Student: How does a nanobody grip a site where greasy side chains, charged groups and backbone atoms lie side by side? The target is a RelE/ParE family toxin from a type II toxin-antitoxin system.

Target sequence: MAFKSVTTSYFDKKFSKLTNKNETFKRQVINKLKEIRQHPEIGEPKSHALRGLRGLHISEHFVVVYLIFKDYVIFINLDHHDKAYDPNTMKRLIRRLLEDERLLAALEISDITVDDFARFVTTVGT

Starting nanobody: EVQLVESGGGLVQAGGFLRLSCELRGSTFDNYAMAWFRQAPGKEREFVAGMGESTEYGEFVKGRFTISRDNAKSTVYLQMSSLKPEDTAIYFCARSFSFFVSPEESQYYYWGRGTQVTVSS

The two are predicted to dock like this:
Amino acid sequence: MAFKSVTTSYFDKKFSKLTNKNETFKRQVINKLKEIRQHPEIGEPKSHALRGLRGLHISEHFVVVYLIFKDYVIFINLDHHDKAYDPNTMKRLIRRLLEDERLLAALEISDITVDDFARFVTTVGT
Amino acid sequence: EVQLVESGGGLVQAGGFLRLSCELRGSTFDNYAMAWFRQAPGKEREFVAGMGESTEYGEFVKGRFTISRDNAKSTVYLQMSSLKPEDTAIYFCARSFSFFVSPEESQYYYWGRGTQVTVSS
């Protein structure tokens, strides 16, 4: 199955902030995102408050956090491993998925309804 | 409504130059990847060049084309040089859902109508 990738507005801001002055790290992140798109299952599935999320180390210190929905990989956070899974941050980011206009536009073009996505979002972080 | 409007195509002799433009209308010009694809009659659409977090070119380009952008005009350009009859095609502008560039057309969700480039021998 060929997956499509989407980055959230929050992910884009974190990516820009963390990679702006470090070209080597930027390349590492981009290569890992491509790898995840090709093989979304390689990230560690999370449980409990983070149920439904997956995480994958990019380096010793940093993690990308993402979701898989239908044929999409949705990248939602990039941060130091001490911060990437903060439950309050993740809860807020999950709630805001339904407000991310670019993500919703991508789903609509693929004939995925907002209701289907909303039902999926309710399963995250049970 | 989001629109991609290509222009700059036409008829040119082999060895000639063209600059294609793609203007993004109805949305904020951002860092999400934009790309040029082309399709010759009877052939599949193929990746020409893309610009986002990185700049990438199809292997057949071999330094002849350059992609660039002008944020103030919300426009992406394809500067084509050393044109060959094999470059004859409809050139399409496309916009993706992320900042990284892909040669796969399935990663692009908005498409322009295309602009014809015809290169005579």

Tutor: It has to cover nonpolar surface while finding partners for any polar groups it buries. All structures and binding outcomes here come from computation, not measurement. Residues are numbered sequentially along each chain, without an antibody numbering scheme. Each trial is compared with the parent sequence, the best design up to that point.

Student: What happens when the binder's CDR3 changes from phenylalanine 99 to isoleucine?

Tutor: Computed binding goes up, and the change is kept. Phe99 lies against the target's Thr7, Phe11, Asp12, Phe15 and Leu33. Ile99 packs only against Asp12 and Phe15, but adds a backbone hydrogen bond to Thr7. The binder's Tyr32 also gains a hydrogen bond to the target's Arg102, so the smaller side chain may let the loops settle better.

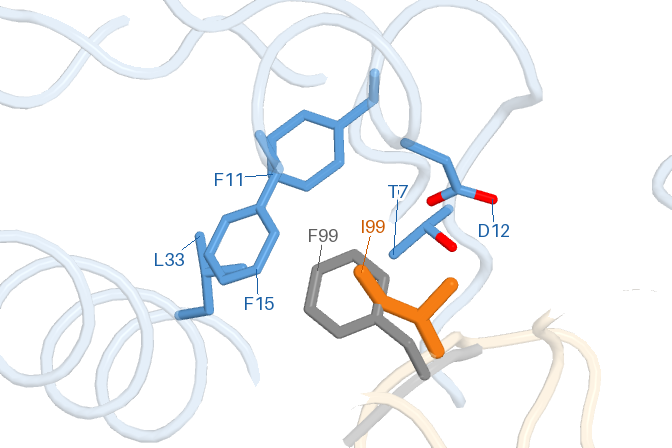
Phenylalanine 99 to isoleucine near the target's Thr7, Asp12 and Phe15, with the old side chain gray, the new one orange and target residues blue. Here and below, any dashes link polar atoms that lie close in one sampled model; the text counts only contacts that most of the models share.

Student: And aspartate 30 to isoleucine, in CDR1?

Tutor: Predicted affinity is lower, so Asp30 stays. Its carboxylate forms a salt bridge with the target's Arg102. Isoleucine has no charge to offer and makes no steady contact with the target.

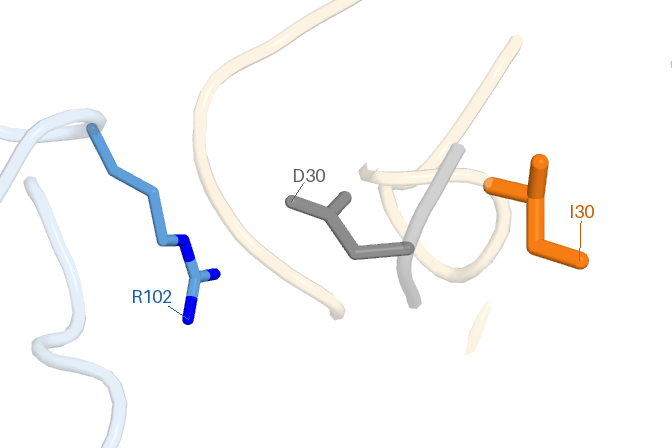
Aspartate 30 to isoleucine beside the target's Arg102.

Student: What about phenylalanine 97 to leucine, in CDR3?

Tutor: This is a much better predicted binder and becomes the parent sequence. Both residues pack against the target's Val6, Arg102 and Ala106, with a backbone hydrogen bond to Thr7. Leucine trades the target's Ala105 and Ile109 for Leu103, and the binder's Ser98 now reaches Ser5. Leucine may fit more comfortably between strand and helix in this background.

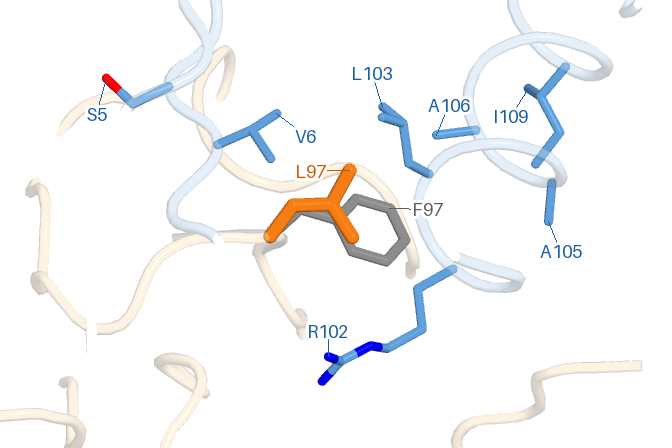
Phenylalanine 97 to leucine among the target's Val6, Arg102, Leu103 and Ala106.

Student: Suppose CDR3 takes isoleucine 99 to leucine, phenylalanine 100 to tryptophan and serine 106 to proline together.

Tutor: Computed binding drops sharply, and no reliable complex emerges. In the parent sequence, Ile99 bonds to the target's Thr7, Phe100 covers Thr7, Phe11, Phe15, Ile30 and Leu33, and Ser106 only grazes Lys4. Tryptophan adds bulk and proline restricts the backbone, but this trial cannot separate the three effects.

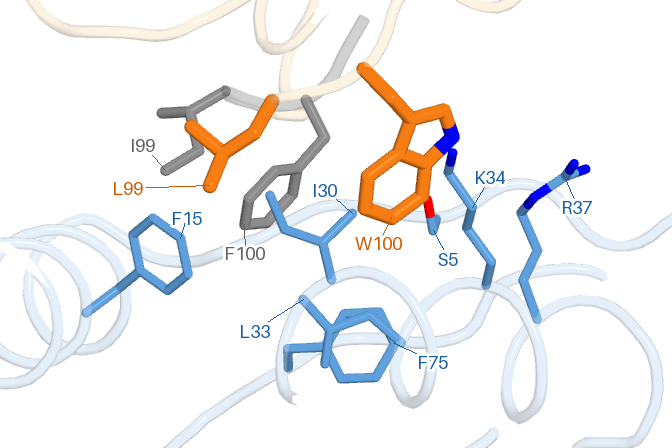
Phenylalanine 100 to tryptophan and isoleucine 99 to leucine near the target's Phe15, Ile30 and Leu33.

Student: How does phenylalanine 100 to leucine fare by itself?

Tutor: It gives a poorer predicted binder and is set aside. Of the broad, mostly nonpolar target patch under the ring, leucine retains only Leu33, which probably explains the loss. Elsewhere, the binder's Glu56 gains a salt bridge with the target's Lys34, while its Glu104 loses one with Arg37.

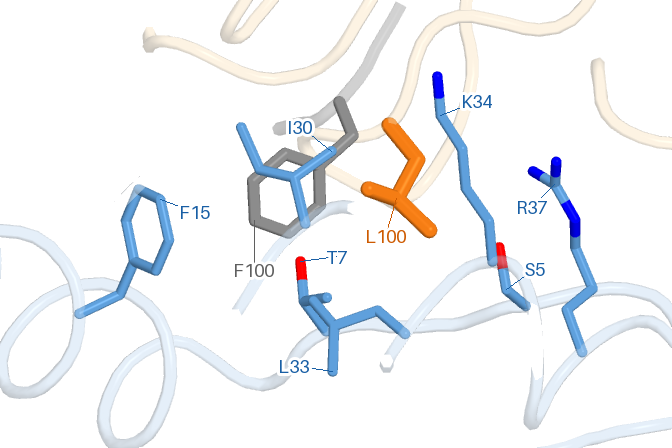
Phenylalanine 100 to leucine near the target's Phe15, Ile30 and Leu33.

Student: What of leucine 97 to phenylalanine, serine 98 to arginine and tyrosine 109 to phenylalanine, all in CDR3?

Tutor: Predicted affinity is far lower, and the binder's placement becomes uncertain. In the parent sequence, Leu97 lies by the target's Val6, Ser98 against Ser5, and Tyr109 against Lys4, Tyr72 and Ala106. A long, charged arginine might crowd the target's strand, though it is not tested alone.

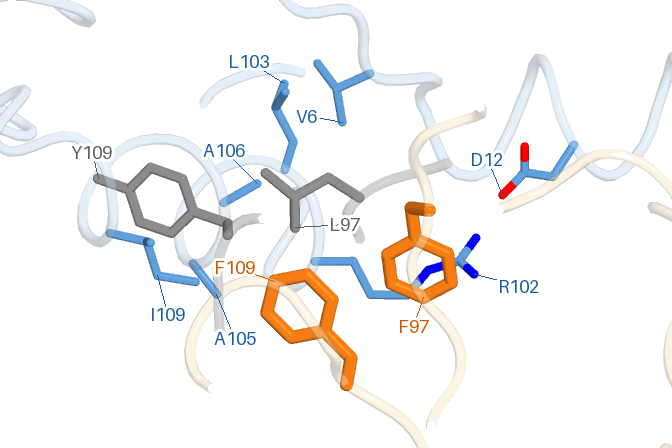
Leucine 97 to phenylalanine and tyrosine 109 to phenylalanine near the target's Val6, Ala106 and Ile109.

Student: And leucine 97 to lysine?

Tutor: Computed binding falls steeply, with no dependable pose. Leu97 sits among the target's Val6, Leu103 and Ala106, next to Arg102. Lysine would bring a positive charge into greasy surroundings beside another positive charge, which is likely costly.

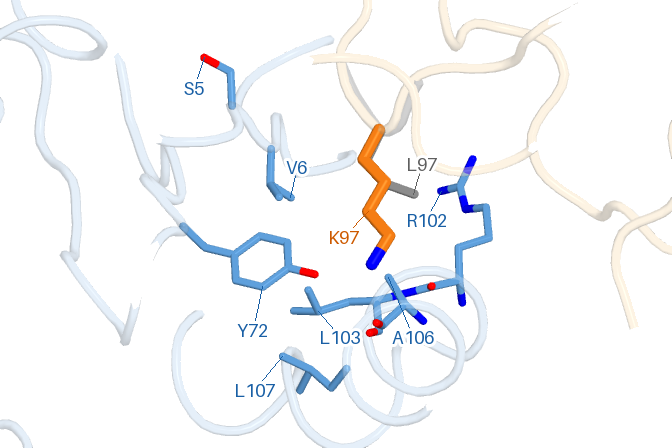
Leucine 97 to lysine, laid onto the parent sequence's pose, near the target's Val6, Arg102 and Leu103.

Student: What does aspartate 30 to asparagine do?

Tutor: Predicted affinity goes down. The salt bridge to the target's Arg102 gives way to a glancing contact. Asparagine has nearly aspartate's shape, so this result and the isoleucine one both point to the negative charge as the useful feature.

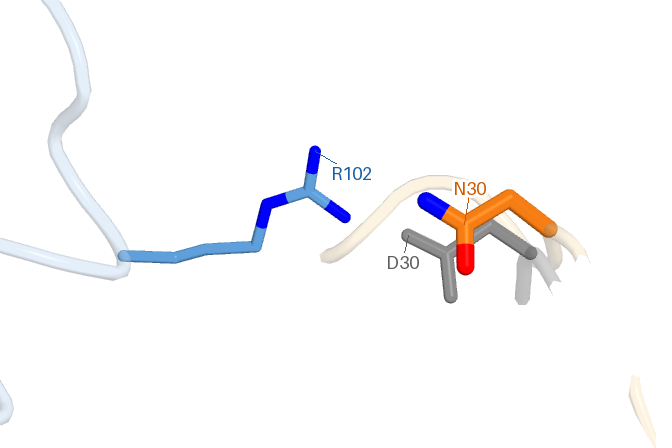
Aspartate 30 to asparagine beside the target's Arg102.

Student: How about the binder's tyrosine 109 to lysine?

Tutor: The result is a much poorer predicted binder that finds no trustworthy position. The tyrosine ring rests against the target's Lys4, Tyr72 and Ala106. Lysine lacks that flat surface and may be repelled by Lys4.

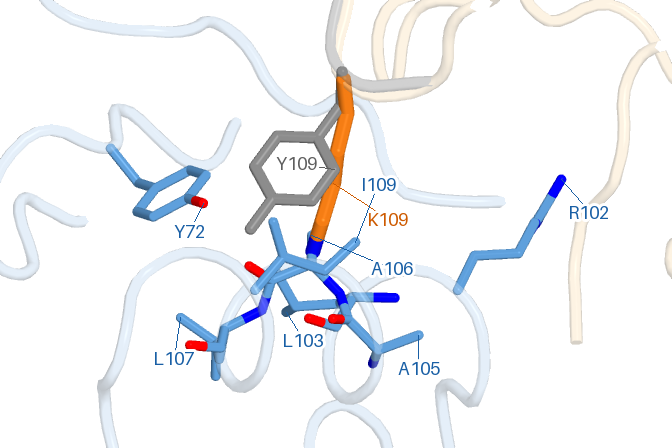
Tyrosine 109 to lysine, laid onto the parent sequence's pose, near the target's Tyr72, Ala106 and Ile109.

Student: What happens with isoleucine 99 to leucine alone?

Tutor: Computed binding goes down a long way. Leucine still touches the target's Asp12 and Phe15, but the backbone hydrogen bond to Thr7 disappears. Isoleucine branches next to the backbone, which favors an extended chain and may help align that bond. This change could also account for the loss in the earlier trial that included it.

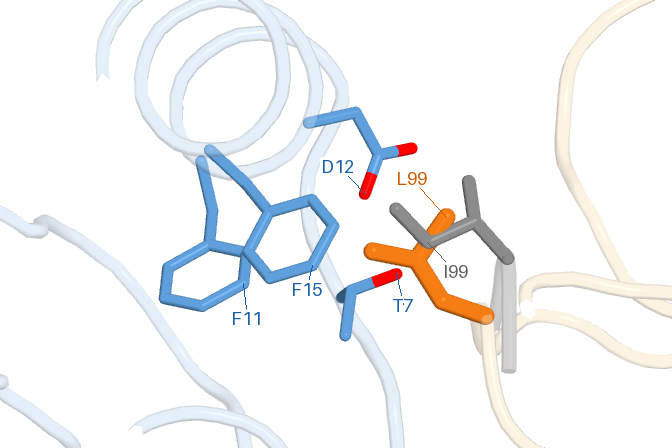
Isoleucine 99 to leucine near the target's Thr7, Asp12 and Phe15.

Student: And isoleucine 99 to threonine?

Tutor: Predicted affinity is much lower, and no convincing complex forms. Threonine branches at the same point, but it is smaller and would bring a hydroxyl toward the target's Phe15. The position seems to need nonpolar bulk as well as branching.

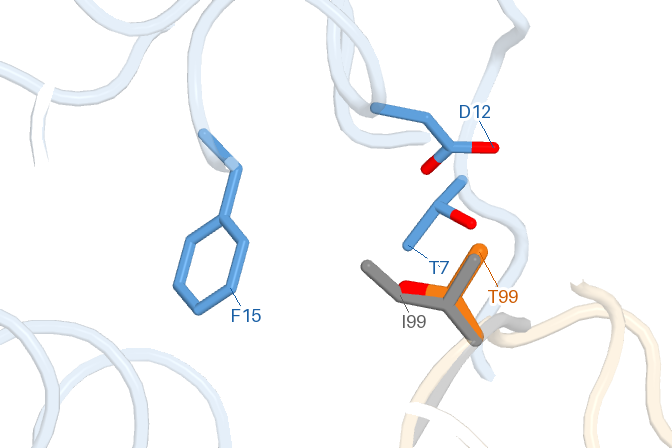
Isoleucine 99 to threonine, laid onto the parent sequence's pose, near the target's Thr7, Asp12 and Phe15.

Student: What if tyrosine 32 to leucine in CDR1, glutamate 53 to alanine in CDR2 and leucine 97 to phenylalanine come together?

Tutor: Computed binding rises, and all three enter the parent sequence. Leu32 keeps tyrosine's contact with the target's Arg102 but loses its hydrogen bond to Thr7. Ala53 still touches Phe15 but gives up a salt bridge with Lys26. Phe97 regains the target's Ala105 and Ile109 in place of Leu103. These contacts do not readily explain the gain, especially as phenylalanine did worse at 97 earlier, and no single change can be credited.

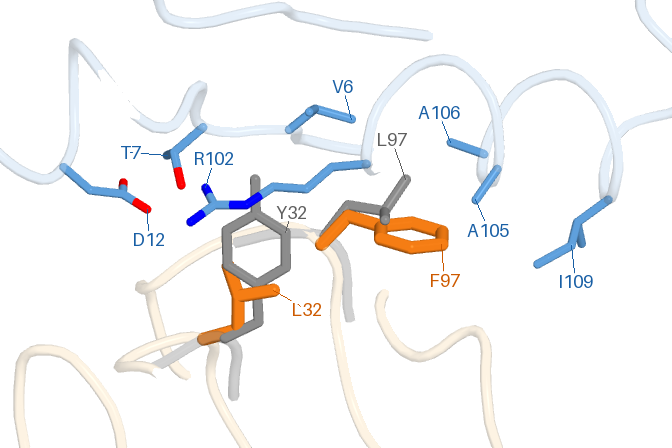
Leucine 97 to phenylalanine and tyrosine 32 to leucine near the target's Val6, Thr7 and Arg102.

Student: What comes of leucine 32 to asparagine, alanine 53 to aspartate and isoleucine 99 to threonine?

Tutor: That makes a far poorer predicted binder, without a credible pose. Polar groups replace nonpolar ones against the target's Arg102 and Phe15. Threonine at 99 was very damaging alone, so this says little about the other two changes.

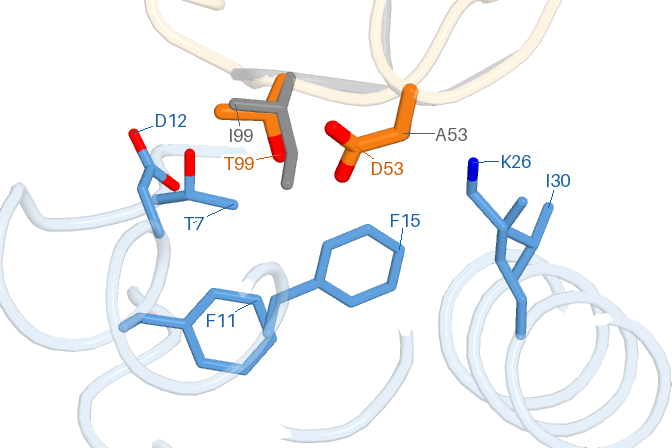
Isoleucine 99 to threonine and alanine 53 to aspartate, laid onto the parent sequence's pose, near the target's Phe15 and Lys26.

Student: And alanine 53 to glutamine, phenylalanine 97 to asparagine and tyrosine 109 to methionine?

Tutor: Predicted affinity falls heavily. Gln53 still meets the target's Phe15, while Met109 keeps Lys4 and exchanges the target's Ile109 for Tyr72. Asn97 holds the backbone bond to Thr7 but loses Arg102, Ala105 and Ile109. A small polar group in that greasy space is a plausible cause, though the changes are not separated.

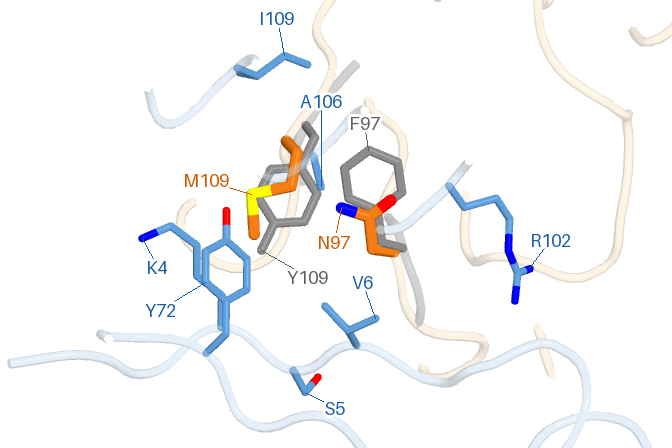
Phenylalanine 97 to asparagine and tyrosine 109 to methionine near the target's Val6, Tyr72 and Ile109.

Student: What about phenylalanine 97 to leucine, phenylalanine 100 to leucine and tyrosine 109 to phenylalanine?

Tutor: The combination is a better predicted binder and is carried forward. Leu97 lets go of the target's Ile109, while the binder's Phe109 holds it and Lys4 and adds Tyr72 and Ala106. Leu100 covers less than the ring did, touching Leu33 and Lys34. The binder's Ala53 now reaches Ile30, and Ser98 gains a hydrogen bond to Ser5. Leu100 was unfavorable alone, so the other changes may outweigh it, or it may suit this new background.

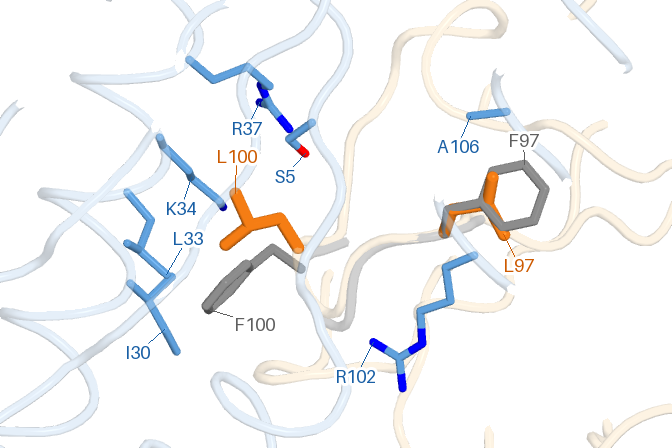
Phenylalanine 97 to leucine and phenylalanine 100 to leucine near the target's Leu33, Lys34 and Ala106.

Student: How does isoleucine 99 to lysine turn out?

Tutor: Computed binding is far weaker, and the pose is no longer reliable. Lysine might in principle pair with the target's Asp12, but it probably cannot replace isoleucine's compact fit against Phe15 or support the backbone bond to Thr7.

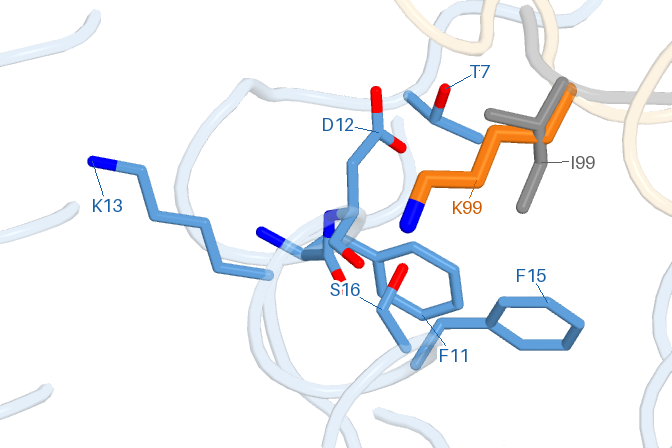
Isoleucine 99 to lysine, laid onto the parent sequence's pose, near the target's Thr7, Asp12 and Phe15.

Student: And asparagine 31 to lysine in CDR1, with serine 98 to tyrosine and leucine 100 to methionine?

Tutor: Predicted affinity drops a great deal. Residue 31 only brushes the target's Ser16 either way, and Met100 adds Ile30. Tyr98 reaches Thr7 and Phe75 but loses serine's hydrogen bond to Ser5, and the binder's Ile99 loses its bond to Thr7. The bulky ring may push the loop off the strand, although no variant isolates it.

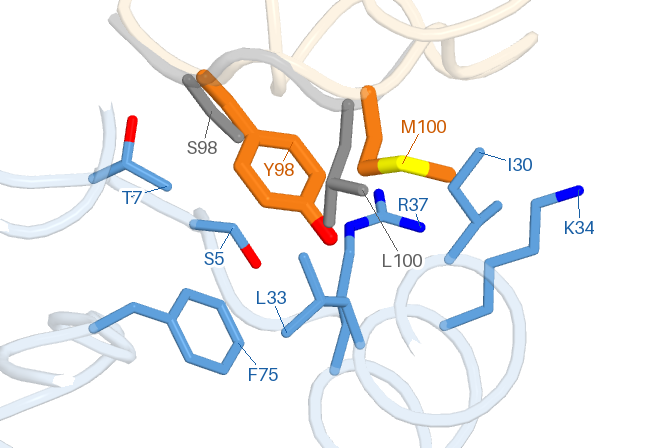
Serine 98 to tyrosine and leucine 100 to methionine near the target's Ser5, Thr7 and Leu33.

Student: Which design is best overall, and what does this target want?

Tutor: The best carries Leu32, Ala53, Leu97, Ile99, Leu100 and Phe109. It has a confidently modelled interface and is a far better predicted binder than the start.

Final nanobody: EVQLVESGGGLVQAGGFLRLSCELRGSTFDNLAMAWFRQAPGKEREFVAGMGASTEYGEFVKGRFTISRDNAKSTVYLQMSSLKPEDTAIYFCARSLSILVSPEESQYFYWGRGTQVTVSS

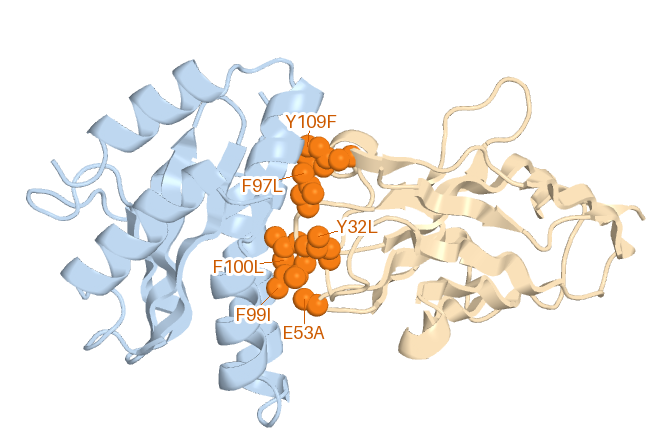
The final complex, with the target pale blue, the binder pale orange and side chains that differ from the start as orange spheres.

The predictions favor a CDR3 that lies along the target's strand, hydrogen bonded to Ser5 and Thr7. Binder position 99 is the most demanding, preferring isoleucine against Phe15 over phenylalanine, leucine, threonine and lysine. Position 97 wants a nonpolar side chain by Val6 and Ala106, with leucine ahead in the direct comparison. An aromatic ring suits position 109 near Lys4 and Tyr72, and a negative charge at 30 pairs with Arg102.

Less firmly, they favor serine at 98 and a nonpolar residue at 100 against Leu33, while Leu32 and Ala53 are supported only in combination. They argue against lysine at 97, 99 or 109, against removing Asp30's charge, and against changes that cost the backbone bond between residue 99 and the target's Thr7.